The surface covered by the binder was a stretch of helices and flanking loops on mouse probable inactive tRNA-specific adenosine deaminase-like protein 3. The binder was a helical minibinder of 85 residues.

Target sequence: MEPTSGFAEQPGPVKAESEEQEPAQWQALPVLSEQQSGAVELILAYAAPVLDKRQTSRLLREVSAVYPLPAQPHLKRVRPSRSAGGAQSSDLLLCLAGPSAGPRSLAELLPRPAVDPRGLGTPFLVPVPARPPLTRSQFEEARAHWPTSFHEDKQVTSALAGQLFSTQERAAMQTHMERAVCAAQRAAAQGLRAVGAVVVDPASDRVLATGHDCSSVASPLLHAVMVCIDLVAQGQGRGSCDLRSHPACSFTQATATQGARAGSVRKLDEDSLPYVCTGYDLYVTREPCVMCAMALVHARIQRVFYGAPSPDGALGTLFRVHARPDLNHRFQVFRGILEDQCRQLDPDP

Starting binder sequence: MDFIELHRKYKKELRPAEIYAISGLIFELEIVLEEFIENKEDEEKVEKYFEKLEKKIKKVENKKVREYMLEQLRKYKKIVFERRR

Here is the predicted structure of the unmutated complex.
């Protein structure tokens, strides 16, 4: 008795070649503060060679007491001699030069008897970093001019090295930006500006809102970001935009566990209208303008990911609204997510 | 910076996007004031920046918002240029 072997083992399946074009390689690049992004600013200072190194400790103490440099705590007082190779072993930072910097003698710079100049040579002007370095790149540039102290922020360093996001996180970011790109394409098919956006709750990876630019003559300020903020608010029982003519714009209800109380029916009060995006991530195909950036500040967005820069953009190009210390809210911004695809969406070339 | 106060004051008169556009303009004007005072930008550079802002405001389609923004621009220009003398 032999079982009918009508089942032949099939050759290993040839997986159908995925025609999903791999998106062009992209990198999530942090958009740093102006202080973190700027070139090292230099100011002039007077220094003098230490000709008698037995005097170094005394000179350091006496000069630091007279010139404490409270605005430049990053500057070290002693620099090794770098050129002569033999005659002078170090230079001592004395003080900052004023706007009319010129040659000065030790007697002009160092008050007696507070500082005994014995052991110092002729003063000279040197450029020194005006501000503490905030990035590894700034530190390396700064210390080429004068020895400086530096406290590295490892998160910034990892982000600049492209190591902040795991493979899984990058896949999620790509998926969310692809959804924003799709919304932008639907707007373009309706003759609208091709800008799309998605709001995500990163704790659950849920999409809370999908929207696109809805600007028209009647409603000229309905940028994709403004639309998405209103959609998130609508998911919370608020919001005011009539978006029924834009079926590609949608929202998901917030969790019911936070809003349902029997006998306590209230409209979301005025204090809950701000902050509607607290803890959420925005994905947008084009860099937000200053109106949208301020709306994101008010809504308390946590992170913004954008694809392509805008010439009037406020999160990296013209301004860095997200990093302003004088505003009520700061948030993280990353650029370059699906950048090539997002650049192709510009309806106004 | 009184972002929440701006929203409360105008939420019944203006739509949210219009409030945020005004907030963005005030932010830009405050930056110009800071740069004039802190960095001692020269007068011609500051005047040129105010001209750029005026051109952007004139493109605003909503008449009420445009008029309000022009009023704010003139207010900040007065502050900046009166501080010279």
């Amino acid at each position: 008795m032999e079982p009918t072997s009508g089942f032949a083992e099939q050759p290993g399946p040839v997986k159908a070649e995925s025609e999903e074009q791999e998106p062009a390689q992209w990198q999530a690049l942090p958009v740093l503060s102006e202080q973190q992004s700027g070139a090292v600013e230099l100011i002039l200072a007077y220094a003098a060679p230490v000709l008698d190194k037995r005097q170094t400790s005394r000179l350091l103490r006496e000069v630091s007491a007279v010139y404490p440099l409270p605005a430049q705590p990053h500057l070290k007082r002693v620099r090794p001699s770098r050129s002569a190779g033999g005659a002078q072993s170090s230079d001592l930072l004395l003080c900052l030069a004023g706007p009319s910097a010129g040659p000065r003698s030790l007697a002009e710079l160092l008050p007696r008897p507070a500082v005994d100049p014995r052991g110092l040579g002729t003063p000279f002007l040197v450029p020194v970093p005006a501000r503490p370095p905030l990035t590894r790149s700034q530190f390396e540039e700064a210390r080429a001019h004068w020895p400086t102290s530096f406290h590295e922020d490892k998160q910034v360093t990892s982000a600049l090295a492209g190591q902040l996001f795991s493979t899984q996180e990058r896949a999620a970011m790509q998926t969310h930006m692809e959804r924003a790109v799709c919304a932008a394409q639907r707007a373009a098919a309706q003759g609208l500006r091709a800008v799309g956006a998605v709001v995500v709750d990163p704790a659950s990876d849920r999409v809370l809102a999908t929207g696109h630019d809805c600007s028209s003559v009647a409603s000229p300020l309905l940028h994709a970001v403004m639309v998405c903020i209103d959609l998130v608010a609508q998911g919370q029982g608020r919001g005011s935009c009539d978006l029924r003519s834009h079926p590609a714009c949608s929202f998901t209800q917030a969790t019911a566990t936070q809003g349902a109380r029997a006998g306590s029916v209230r409209k979301l009060d005025e204090d809950s209208l701000p902050y509607v995006c607290t803890g959420y991530d925005l994905y947008v195909t084009r860099e937000p303008c200053v109106m949208c950036a301020m709306a994101l500040v008010h809504a308390r967005i946590q992170r913004v990911f954008y694809g392509a820069p805008s010439p009037d953009g406020a999160l990296g190009t013209l301004f860095r609204v997200h990093a302003r210390p004088d505003l009520n809210h700061r948030f993280q911004v990353f650029r370059g997510i699906l950048e090539d695809q997002c650049r192709q969406l510009d309806p106004d070339p | 910076m009184d972002f929440i106060e701006l929203h409360r004051k105008y939420k019944k008169e203006l739509r949210p996007a219009e409030i945020y556009a005004i907030s963005g303009l005030i932010f830009e004007l405050e930056i110009v004031l800071e740069e004039f005072i802190e960095n001692k930008e020269d007068e011609e550079k500051v005047e040129k920046y105010f001209e750029k802002l005026e051109k952007k405001i004139k493109k605003v389609e909503n008449k009420k918002v445009r008029e309000y923004m022009l009023e704010q621009l003139r207010k900040y220009k007065k502050i900046v240029f009166e501080r010279r003398r």

All structures and outcomes described here came from computation, and none was measured in a laboratory. Each round made substitutions in the incumbent, the best design so far, and was judged against it. Residues numbered up to 85 belong to the binder, and those above 200 to the target.

Round 1 tried P16K+G24A+E34Y, all in helix 2, and predicted binding was reduced. In the starting design, P16 grazed target S240, G24 lay lightly against V290 and M294, and E34 formed a salt bridge with R324 while sitting near the like charge of D326. Tyrosine would remove both that attraction and that repulsion, but the variant could not be placed reliably on the target, so the cause stayed open.

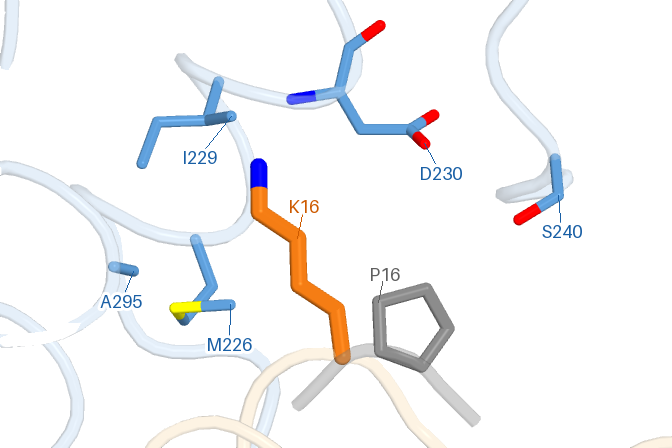
P16K laid onto the earlier pose near target I229, D230 and S240, with the old side chain gray, the new one orange and target residues blue. The close-ups each come from a single predicted structure, whose polar contacts are dashed; the text follows the consensus of the predictions, so the two can differ.

With I4K+G24T in round 2, computed binding went down. I4, in helix 1, had no consistent target partner, whereas G24 faced V290 and M294. A branched, polar threonine may have fitted poorly against those nonpolar side chains, although the variant's position was too uncertain to show it.

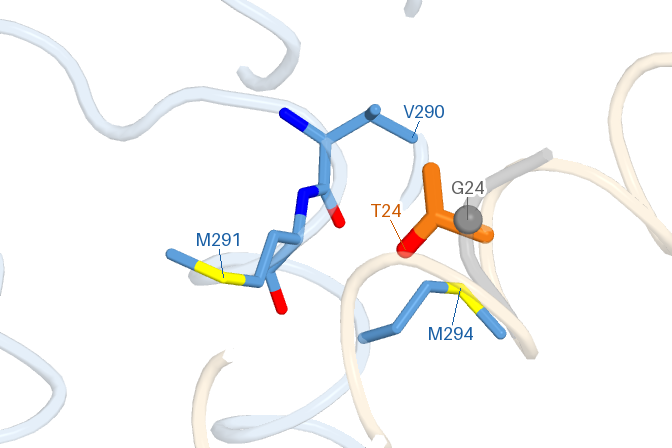
G24T laid onto the earlier pose beside target V290, M291 and M294.

Round 3 introduced H7F+E28D, and the modelled interaction got weaker. H7 in helix 1 had brushed target L273, and E28 in helix 2 had rested against V290 and F319. Aspartate keeps the charge of glutamate but offers a shorter carbon stem to such neighbors. That was one possible cost, but no dependable complex emerged to check it against.

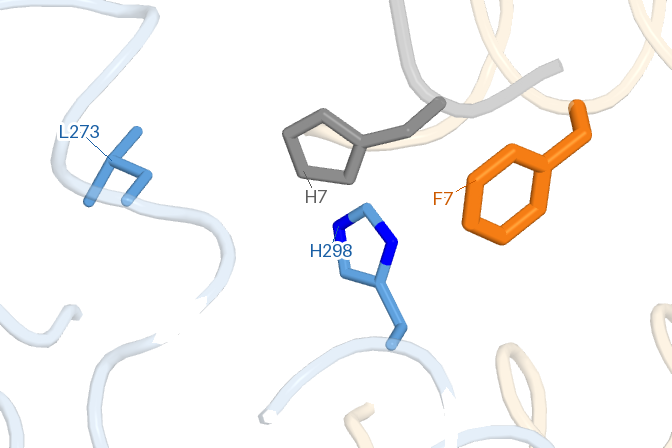
H7F laid onto the earlier pose near target L273 and H298.

The round 4 variant, F3L+I31L, was predicted to bind far better. In helix 1, L3 kept the contact that phenylalanine had made with target H298. In helix 2, I31 had only skimmed R324, whereas L31 settled against V290 and F319. Leucine branches farther from the backbone than isoleucine, which may have helped it reach this hydrophobic patch. Elsewhere, binder H7 gained contact with P274, and R15 met C241 and formed a salt bridge with D230. Neither substitution was tested alone, and both passed into the new incumbent.

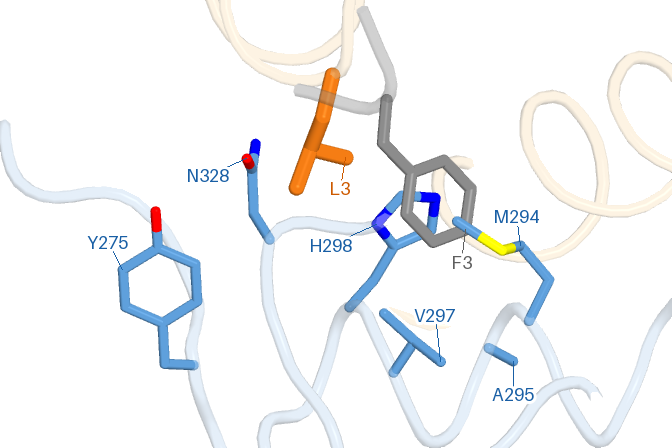
F3L with target Y275, M294, V297 and H298.

In round 5, K11R+G24A sent computed binding sharply down. K11, in the loop after helix 1, had formed a salt bridge with target D271, and G24 had lain just within reach of V290, M291 and M294. Arginine preserves the charge and alanine adds only a methyl group, yet no reliable binding arrangement was found. The contacts did not explain so large a loss.

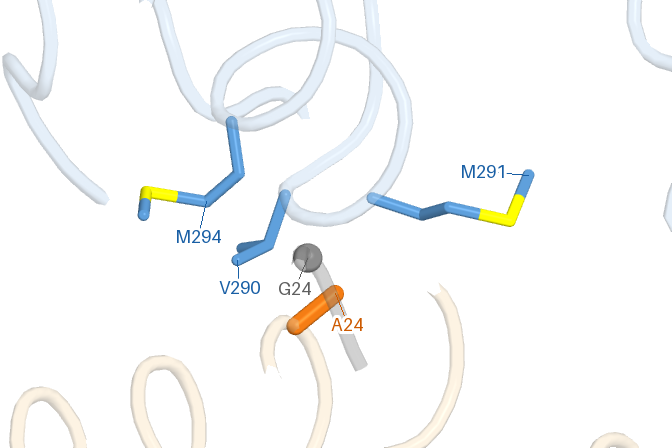
G24A beside target V290, M291 and M294.

Round 6 combined R15Y+A17M+K59Y, and the design was predicted to bind worse. Tyrosine at loop position 15 stayed against target S240 but gave up C241 and the salt bridge with D230. M17 in helix 2 still met I229 and D230, and Y59 in helix 3 still met P220. Meanwhile, binder H7 lost P274 and its hydrogen bond to the S272 backbone, and Y20 lost A299. The new side chains found no new partners, and their bulk may have shifted the binder.

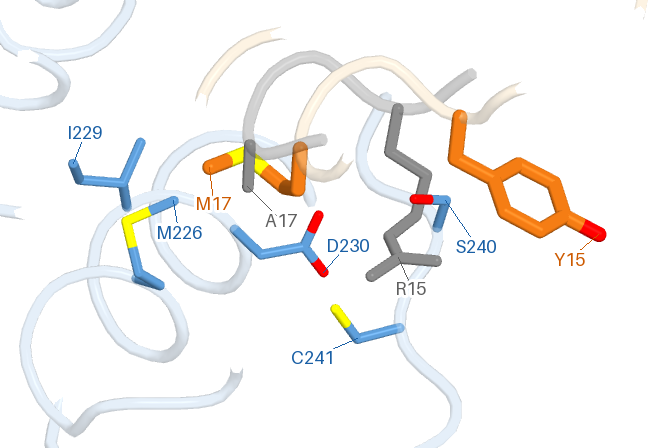
A17M and R15Y near target I229, D230, S240 and C241.

Round 7 made E54R+K56V in helix 3, and predicted binding was greatly reduced. E54 had no lasting contact with the target, while K56 leaned on L221. The variant could not be positioned with confidence, leaving it unclear whether the charge reversal at 54, the shorter side chain at 56 or their combination was responsible.

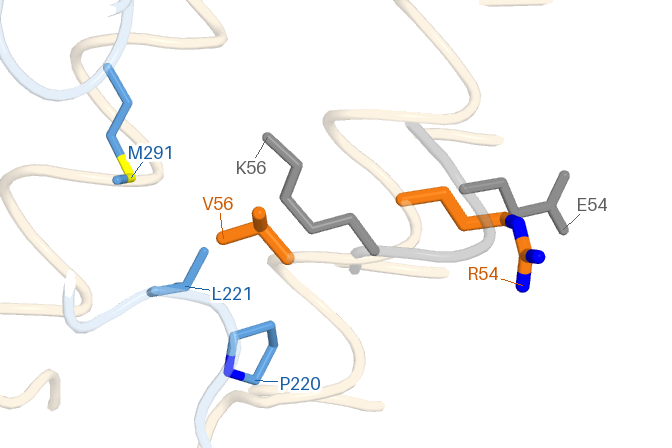
K56V and E54R laid onto the earlier pose, with target P220, L221 and M291.

After K11R+R15G+K59G in round 8, the modelled interaction got much stronger. R11 kept the salt bridge to target D271 and also engaged E270, through a salt bridge, side-chain packing and a hydrogen bond to its backbone. Arginine's broad guanidinium group plausibly suited this acidic loop. G15 surrendered the salt bridge to D230 but hydrogen-bonded to S240 through its own backbone, perhaps helped by glycine's conformational freedom. Nearby, binder P16 reached V276 and E18 hydrogen-bonded to S240. G59 retained only a faint touch on P220, while H7 lost P274 and F27 lost R324. The three substitutions entered the incumbent together, their separate contributions unknown.

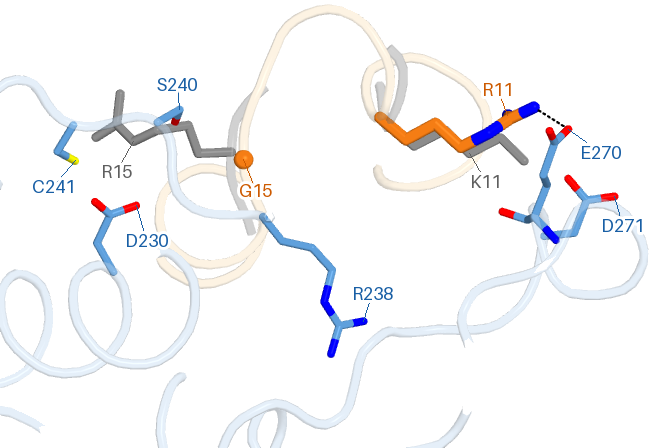
K11R and R15G with target D230, S240, E270 and D271.

Round 9 tested R11K+S23T+F27A, which reduced predicted binding. K11 held the hydrogen bond to the target E270 backbone but made no salt bridges. In helix 2, T23 preserved serine's hydrogen bond to H298 without the accompanying packing. F27 had spread across V290, M294, V321 and L327, whereas alanine reached only M294. Binder L31 gained R324, and A21 lost M291. Uncovering the hydrophobic patch beneath the ring was a likely cost, though the lost salt bridges could also have mattered.

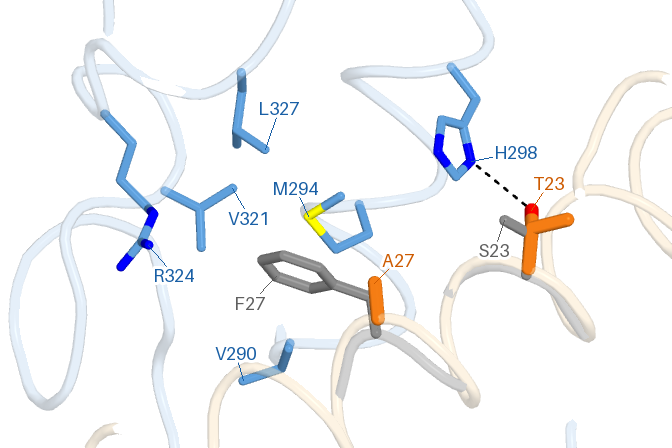
F27A and S23T with target V290, M294, H298, V321 and L327.

With A17E+E28L, the round 10 design was predicted to bind far worse. A17 had nestled against target I229 and D230, and E28 against V290. Glutamate at 17 would bring a larger, negative side chain next to D230, suggesting crowding and repulsion. The variant had no trustworthy placement, however, and a cost from L28 could not be excluded.

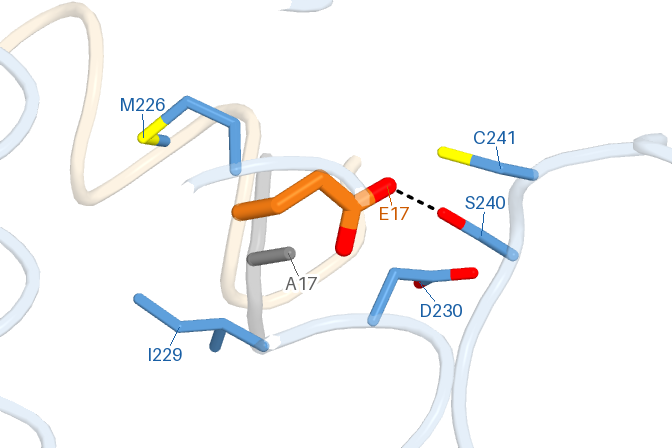
A17E near target M226, I229 and D230.

Round 11 brought L25E+K56Y, and computed binding went down steeply. E25, in helix 2, lay against target L221 and M291 just as leucine had. Y56 kept L221 and added P220, while binder Y49 lost D312. A retained contact need not be a favorable one: a carboxylate among nonpolar side chains sheds water without gaining a charged partner, which probably contributed here.

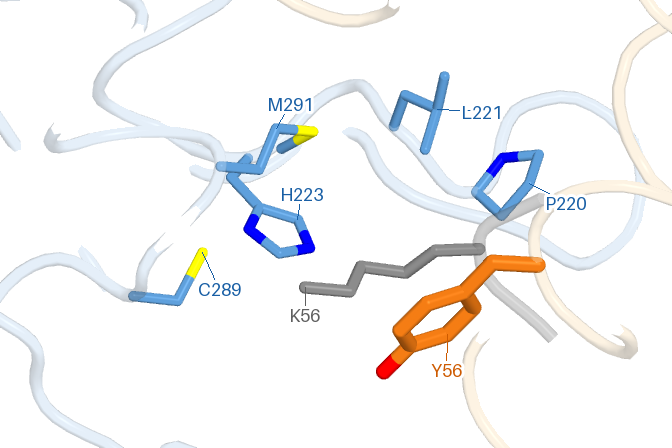
K56Y with target P220, L221 and M291.

In round 12, G24A+K45E+K56I left predicted binding essentially unchanged. The methyl group of A24 turned glycine's glancing approach to target M291 and M294 into close contact. In helix 3, E45 lost lysine's slight touch on L318, and I56 met P220 in place of L221. Binder L3, I4 and H7 gained P274, as helix 1 let go of L273 and D271. Gains and losses may have cancelled, and the incumbent stayed.

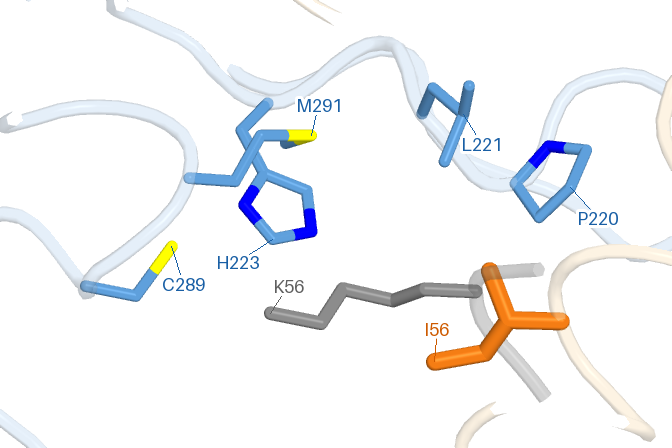
K56I with target P220, L221 and M291.

Round 13 paired G24A+E35W, and predicted binding was improved. A24 again fitted against target M291 and M294. Farther along helix 2, E35 had contacted F319, and tryptophan covered both F319 and L318, a nonpolar surface well matched to its large ring. Binder L3, H7 and Y20 gained P274, while helix 1 again released L273 and D271. Since G24A had brought no net gain with other partners, W35 seemed the likelier contributor, though it was never tested alone. Both substitutions joined the incumbent.

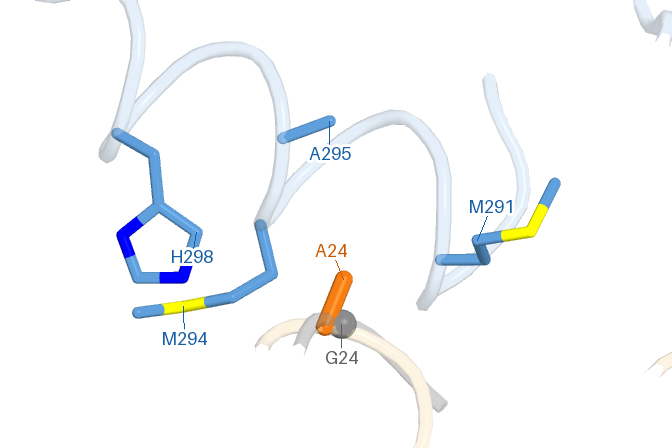
G24A with target M291, M294, A295 and H298.

For I22V+I37V+K56V in round 14, the modelled interaction stayed about as strong. Positions 22 and 37 in helix 2 had no persistent target partners before or after. V56 kept target L221 but lost M291, and the binder's contacts around helix 1 moved from P274 toward S272 and L273. Valine was thus tolerated at 56 here, which argued against blaming it alone for round 7. These substitutions were not kept.

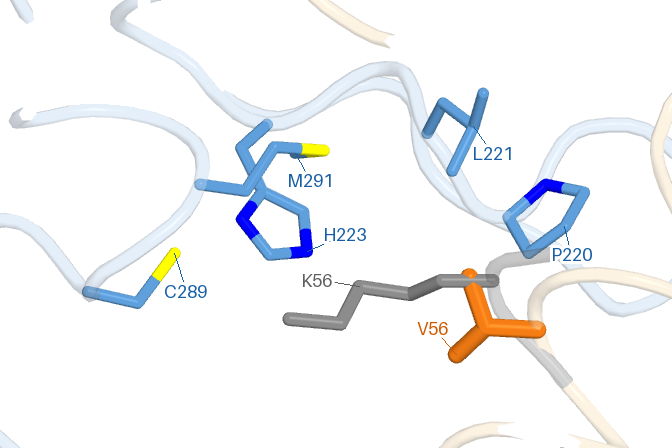
K56V with target P220, L221 and M291.

Round 15 tried E61K+F81Y, and computed binding held roughly level. Neither loop position 61 nor position 81 in helix 4 engaged the target steadily with either side chain. That probably explained why even a charge reversal made little difference, and the incumbent remained.

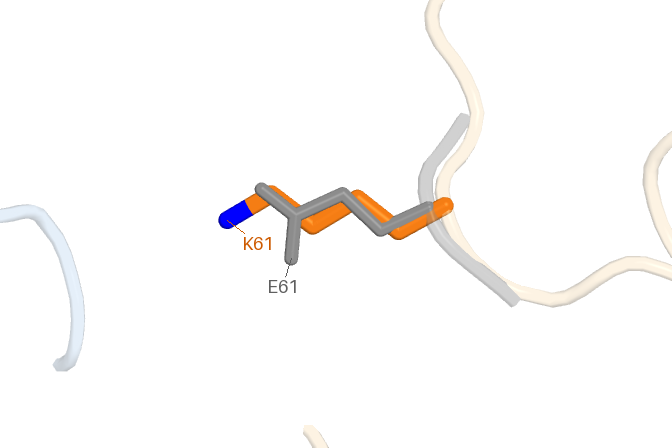
E61K, with no target residue close enough to be drawn.

In round 16, Y20M+A24L made the modelled interaction much weaker. Y20, in helix 2, had lodged among target I229, P274, V276, A295, H298 and A299, hydrogen-bonding to the backbone of P274 and V276. Methionine offers neither the ring nor the hydroxyl, and leucine may have overfilled the space that A24 occupied beside M291 and M294. Either change could account for the lack of a well-defined complex.

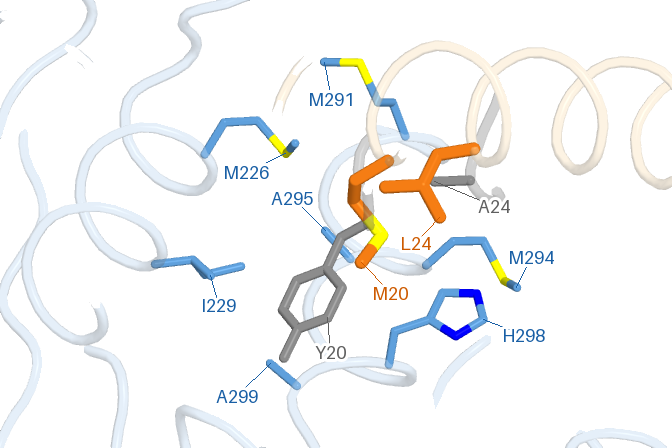
Y20M and A24L with target I229, M291, M294, A295, H298 and A299.

The best design overall was the incumbent from round 13, carrying F3L+K11R+R15G+G24A+I31L+E35W+K59G. It was predicted to bind far better than the start, and its interface was modelled with confidence.

Final binder sequence: MDLIELHRKYRKELGPAEIYAISALIFELELVLEWFIENKEDEEKVEKYFEKLEKKIKGVENKKVREYMLEQLRKYKKIVFERRR

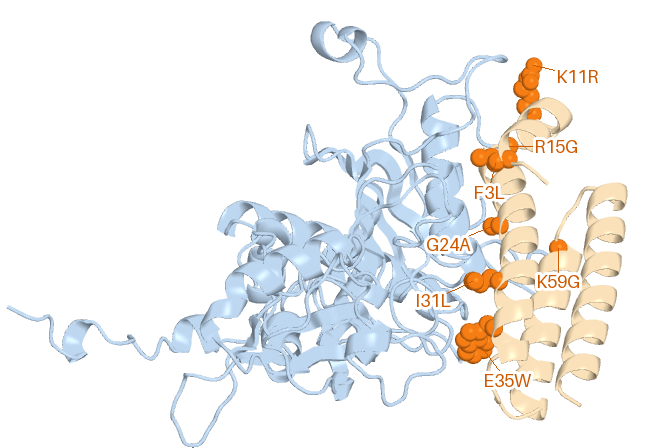
The whole final complex, with the target pale blue, the binder pale orange and the side chains that differ from the start as orange spheres.

The predictions favored a binder whose helix 2 laid a largely nonpolar face along the target. Y20 supplied a ring and hydrogen bonds between the target's helices and the loop around P274, and L25 covered M291. F27, L31 and W35 spread over the hydrophobic surface formed by V290, M294, L318, F319, V321 and L327. Small residues suited the close approaches: alanine at 17, and alanine or glycine at 24. Around this core, the favored design had leucine at 3 and a hydrogen-bonding serine at 23 beside target H298, arginine at 11 by the acidic E270 loop, glycine at 15 with its backbone bonded to S240, and lysine at 52 paired with D312.

The predictions disfavored variants that placed a negative charge at binder position 17 or 25, removed the aromatic ring at 20 or 27, or put threonine or leucine at 24. Positions away from the interface, such as 22, 37, 61 and 81, tolerated the changes tried but offered no predicted gain. Because substitutions always came in groups, each of these preferences remained an inference, and G24A showed how differently the same substitution could fare in different company.